# A two-helix minibinder for a bacterial DUF4376 domain

The target is a DUF4376 domain-containing protein from bacteria, and the binder is a 64-residue minibinder.

Target sequence: MSIDWTKVVTPADKFEQARERKYQEISQAYKEHVAGSVMTSLGFPMQFDMKDSLMVEGAIKIAQASGATTIYLTDAEDVTHYDIPLADAQTVLLEMSTAFAQAHAKKQLLRDDISEAQTKSDLDSISW

Starting binder sequence: SKDYWEAFLERIIEMLERMVEQGSEGVDEEIFEALLNLAKRADDEELKERVREALRRWRERRRR

Each effect reported here rests on how a structure prediction model rates the interface; structures and outcomes alike are computed, and nothing has been measured.

The site on the target is mostly helical. Its nonpolar part includes M50, L93, L94, F100, A101 and A105, and around these lie polar or charged residues such as E57, Q90, T91, E95, T98, Q102 and H104. S41 sits nearby in a loop.

The starting binder covers this surface with two helices. On helix 1, W5 hydrogen-bonds to target H104 and also contacts A105. F8 nestles among M50, S97, F100 and A101, while R11 forms a salt bridge with E57. I12 touches S97, M15 meets Q90, L93 and L94, and M19 covers Q90, T91 and L94. On helix 2, I31 rests against L94 and T98, and L38 against A101 and Q102. This design is the first running best, and each mutation below is made in whichever design holds that place at the time.

1. Engineered into the running best, the R11D mutation is predicted to loosen binding to the target by a wide margin, so the starting design stays in place. R11 sits on helix 1, where its positive side chain pairs with the negative side chain of target E57. Aspartate is negative too, and the model no longer places the variant with confidence. The likely reason is charge: an attraction has been replaced by a repulsion.

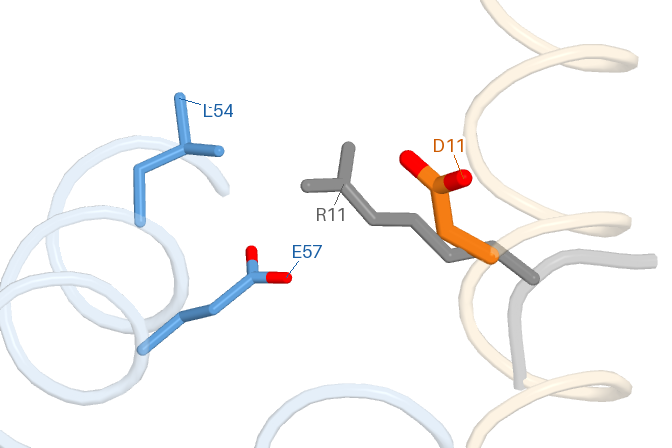
Close-up of R11D near target residues L54 and E57, with the old side chain in gray, the new one in orange and the target's residues in blue. In every panel, a dashed line is a polar contact in that particular model; a bond that most other predictions lack is treated as absent in the text.

2. R11Q, binder against the target: a large predicted regression from the running best, which is unchanged. This mutation removes the charge at position 11 without reversing it. Glutamine is polar and could in principle hydrogen-bond, yet in the model it holds no lasting contact with the target, and the salt bridge to E57 is gone. Polarity alone is probably a poor substitute for a positive charge facing E57.

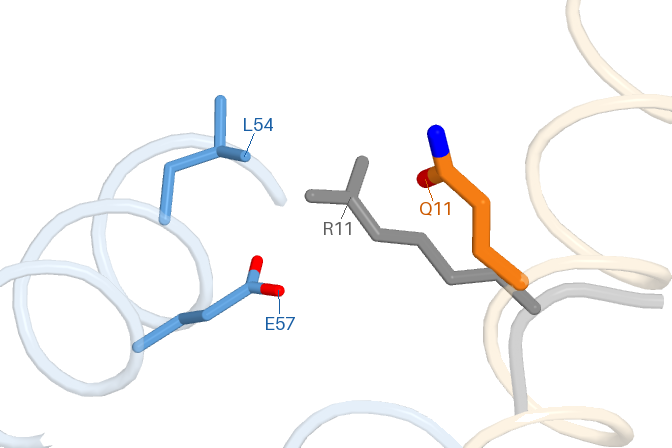
Close-up of R11Q near target residues L54 and E57.

3. The F8A change is predicted to hurt binding badly, and the starting design is kept. F8, also on helix 1, is a large aromatic side chain in contact with target M50, S97, F100 and A101. Alanine is too small to keep any of these contacts steadily. Neighbors partly compensate: Y4 now touches F100 and H104, and W5 reaches Q108. These gains do not make up the predicted loss, which suggests that the nonpolar bulk at position 8 matters.

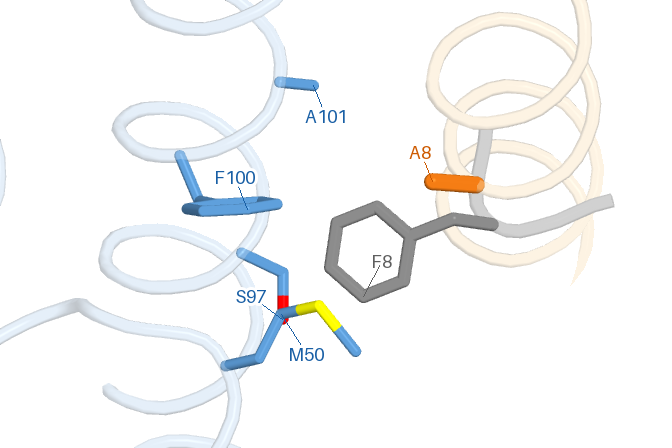
Close-up of F8A near target residues M50, S97, F100 and A101.

4. By the model's reckoning, the A34L variant is a much weaker binder than the running best, which stands. A34 is on helix 2, close to target T98 and Q102 but making only marginal contact. Leucine does touch both residues firmly. Elsewhere, the binder's L38 trades its contact with Q102 for one with A105, and R41 gains a salt bridge with D112. More contacts, then, come with a worse prediction. Leucine's extra size may disturb the way helix 2 sits, though the contacts alone do not prove it.

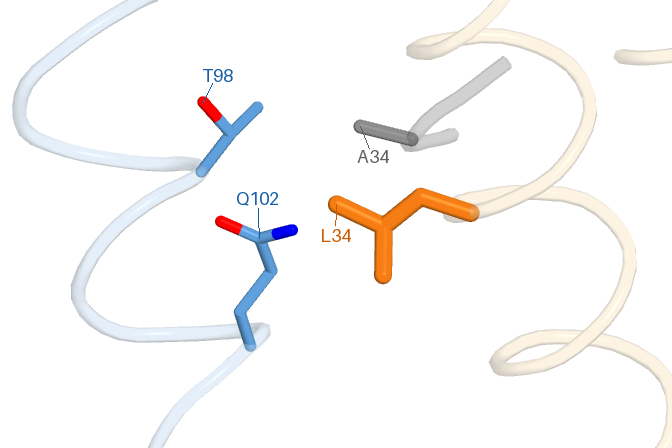
Close-up of A34L near target residues T98 and Q102.

5. Engineered into the running best, the R11V mutation is predicted to loosen binding to the target severely, so the design is not carried forward. Valine is nonpolar and shorter than arginine. It cannot form a salt bridge with E57, and the model finds no placement it trusts. The inference is that a nonpolar side chain leaves the charge of E57 unanswered.

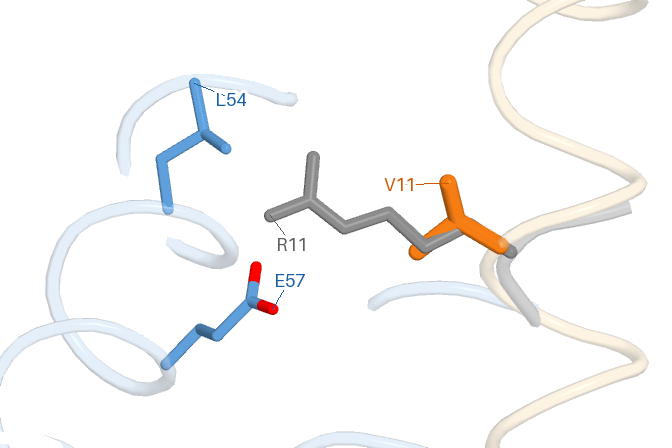
Close-up of R11V near target residues L54 and E57.

6. M19I, binder against the target: a predicted improvement on the running best, and this design takes its place. M19 lies further along helix 1, against target Q90, T91 and L94. Isoleucine keeps Q90 and L94 but gives up T91. Around it, the binder's L16 gains contact with L94 and I31 with E95, while F8 loses S97. Isoleucine is still nonpolar, which suits L94, but the mixed gains and losses do not fully explain the improvement.

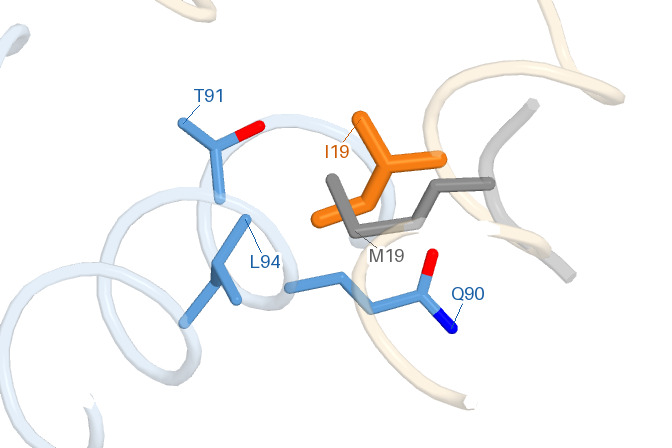
Close-up of M19I near target residues Q90, T91 and L94.

7. The combined F8M, R11H, L35M and R41F change is predicted to hurt binding greatly, and the M19I design remains the running best. Before the change, F8 touches M50, F100 and A101; R11 pairs with E57, though it also lies near the like-charged K61; L35 meets T98; and R41 rests against A105. Afterward, none of the four new side chains has a trustworthy placement. Position 11 has already proved sensitive to other replacements, so R11H may contribute, but this trial cannot divide the blame among the four.

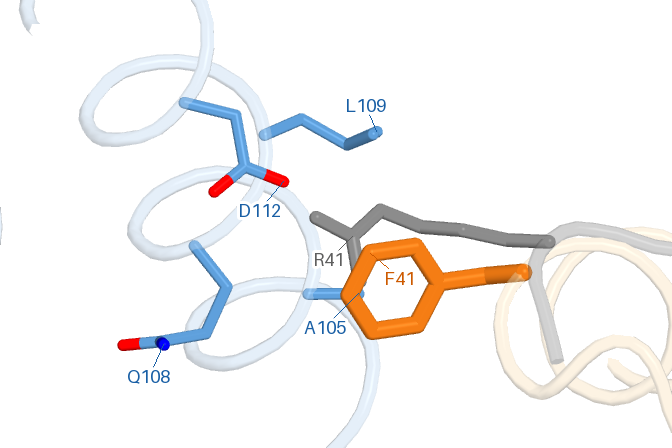
Close-up of R41F near target residues A105, Q108, L109 and D112.

8. By the model's reckoning, the D28P variant is a stronger binder than the running best, and it becomes the new one. D28 sits in the loop between the helices and has no lasting contact with the target. Proline at the same position touches target S41 and E95. One plausible reason is charge: aspartate is negative, as is E95, and proline removes that mismatch while offering a nonpolar surface.

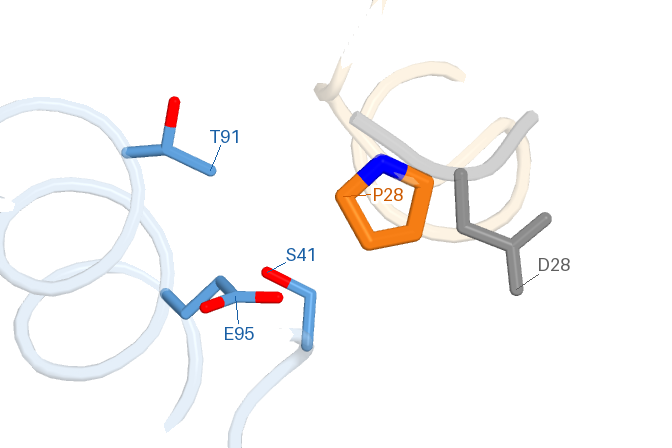
Close-up of D28P near target residues S41, T91 and E95.

9. Engineered into the running best, the L16R mutation is predicted to loosen binding to the target drastically, so the D28P design is retained. L16 is on helix 1, where its nonpolar side chain lies against target L94. Arginine is longer and carries a positive charge, and the model cannot settle the variant on the site. A charged group is probably a poor partner for leucine.

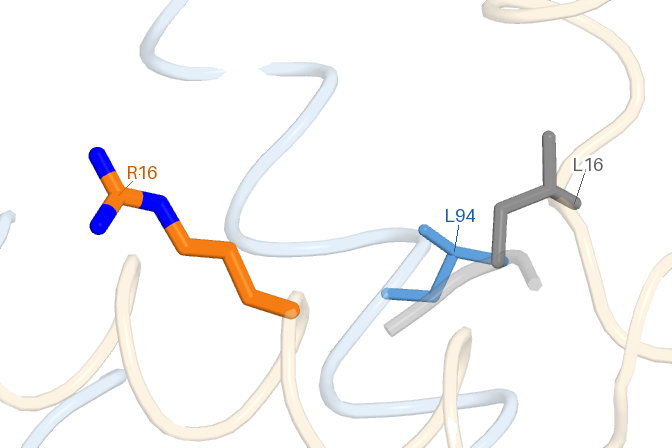
Close-up of L16R near target residue L94, with the variant laid onto the earlier design's pose.

10. L16H, I19L, A34G and L35F together, binder against the target: a large predicted regression from the running best, which does not change. In that design L16 touches L94, I19 covers Q90 and L94, A34 grazes T98 and Q102, and L35 meets T98. None of the replacements is placed with confidence. Histidine is more polar than leucine and so may suit L94 less well, but with four mutations made at once, the effect of each remains unknown.

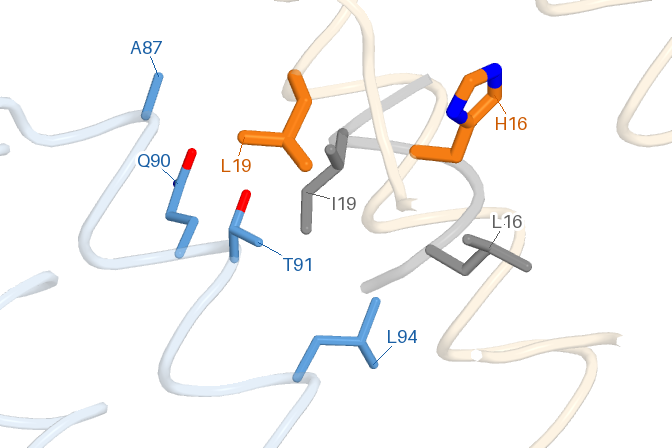
Close-up of I19L and L16H near target residues A87, Q90, T91 and L94.

11. The L35F change is predicted to hurt binding strongly, and the D28P design is still the running best. Here one mutation from the previous group is tried by itself. L35, on helix 2, contacts target T98. Phenylalanine is also nonpolar but is bulkier and aromatic, and the model gives no reliable placement for it. Size is the likelier problem, since the nonpolar character is kept. This mutation alone is enough for a large predicted loss, although that does not clear the other three.

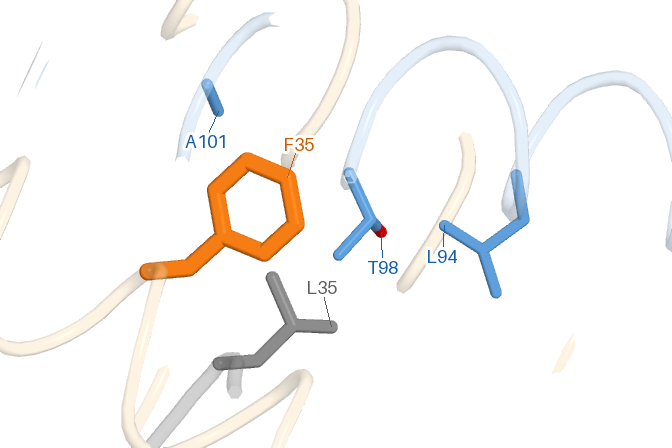
Close-up of L35F near target residues L94, T98 and A101.

12. By the model's reckoning, the variant carrying W5L, L9V, M15L and R41I is a stronger binder than the running best, and it takes over that role. W5 had been touching target A101 and H104; L5 touches A105 instead. Position 9 has no steady target contact before or after. L15 keeps the contacts of M15 with L93 and L94. R41 had hydrogen-bonded to the backbone of A105 while also lying against A105 and L109; I41 loses the hydrogen bond but keeps both neighbors. Nonpolar side chains suit these neighbors, yet the trial does not show which mutation is responsible.

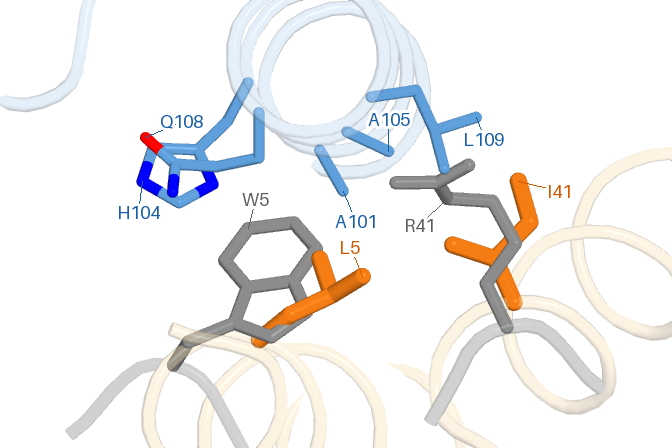
Close-up of W5L and R41I near target residues A101, H104, A105, Q108 and L109.

13. Engineered into the running best, the I31H mutation is predicted to loosen binding to the target, so the four-mutation design from trial 12 is kept. I31, near the start of helix 2, touches L94, E95 and T98. Histidine keeps all three and adds a hydrogen bond to T98, but the binder's P28 loses its contacts with S41 and E95. Histidine's greater polarity may suit L94 less well, and the added hydrogen bond does not offset the predicted loss.

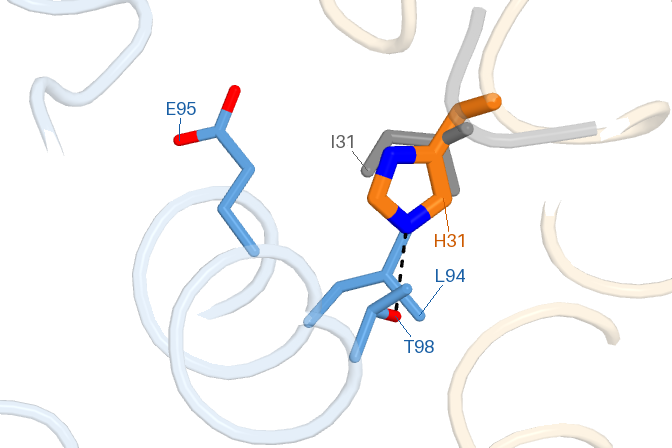
Close-up of I31H near target residues L94, E95 and T98.

14. S24N, binder against the target: essentially no predicted change from the running best, and the trial 12 design is carried on. S24 is in the loop, at the edge of contact with target T91. The longer, polar asparagine hydrogen-bonds to T91 and to the backbone of A87. Two new hydrogen bonds bring no clear predicted gain; perhaps they merely replace bonds these groups would otherwise make with water.

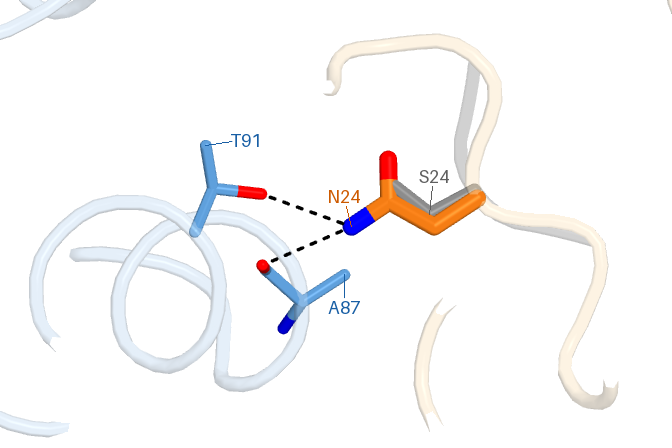
Close-up of S24N near target residues A87 and T91.

15. The A34T change is predicted to be roughly neutral for binding, and the running best is again unchanged. Threonine turns the marginal contact of A34 with target T98 and Q102 into a firmer one. It is larger than alanine but smaller than leucine, which may be why this position accepts it, though the added contact earns nothing visible.

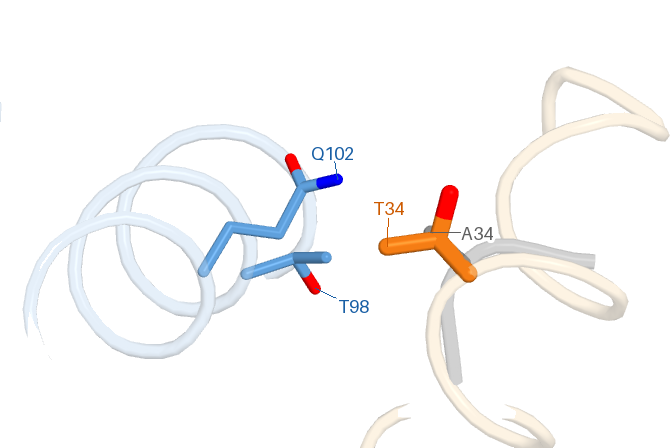
Close-up of A34T near target residues T98 and Q102.

16. By the model's reckoning, the variant with Y4A, S24T, G26S and A34L is a far weaker binder than the running best, which stays in place. Y4 touches target H104, S24 and G26 lie at the edge of the site near T91, with G26 also close to S41, and A34 skirts T98 and Q102. No new side chain is placed with confidence. A34L was harmful alone in an earlier design and may be again, but the other three mutations cannot be ruled out.

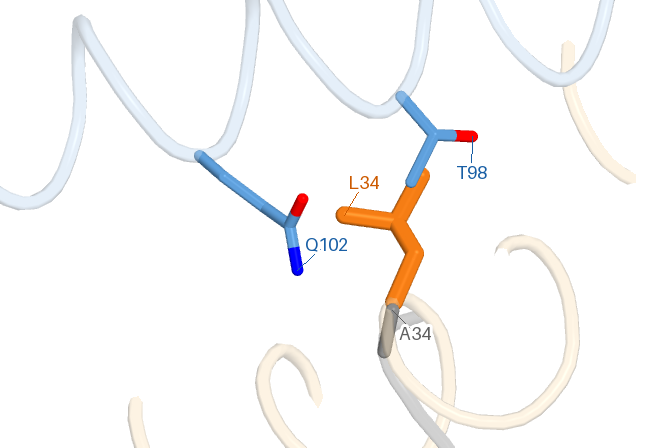
Close-up of A34L near target residues T98 and Q102, with the variant laid onto the earlier design's pose.

The overall best is the design from trial 12. It differs from the start by W5L, L9V, M15L, M19I, D28P and R41I, and is predicted to bind far better than the starting design.

Final binder sequence: SKDYLEAFVERIIELLERIVEQGSEGVPEEIFEALLNLAKIADDEELKERVREALRRWRERRRR

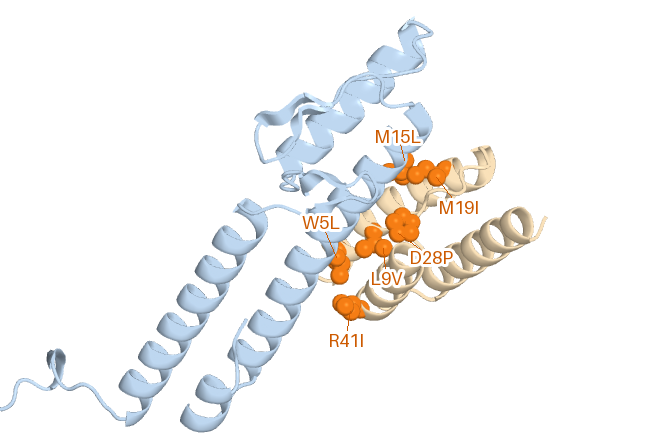
The whole final complex, with the target in pale blue, the binder in pale orange and the side chains that differ from the start as orange spheres.

What does this target want from a binder? The predictions favor a nonpolar face with one well-placed positive charge. On helix 1, R11 should stay arginine opposite E57: negative, neutral polar and nonpolar replacements each fail alone. F8 supplies bulk against M50, F100 and A101, and alanine is too small there. L16 should remain nonpolar against L94, since arginine fails. Isoleucine is favored at 19, beside Q90 and L94.

In the loop, proline at 28 is favored over aspartate near S41 and E95, while position 24 accepts serine or asparagine about equally. On helix 2, isoleucine is preferred to histidine at 31, and leucine to phenylalanine at 35. Position 34 calls for a small side chain: alanine and threonine rank alike, but leucine is harmful. Leucine at 5 and 15 and isoleucine at 41 belong to a successful group, so their separate value is unproven.

The broader caution is to avoid charge or excess bulk where helices meet the nonpolar surface, and not to count contacts as if each were a gain. A34L, I31H and S24N all add contacts without any predicted improvement.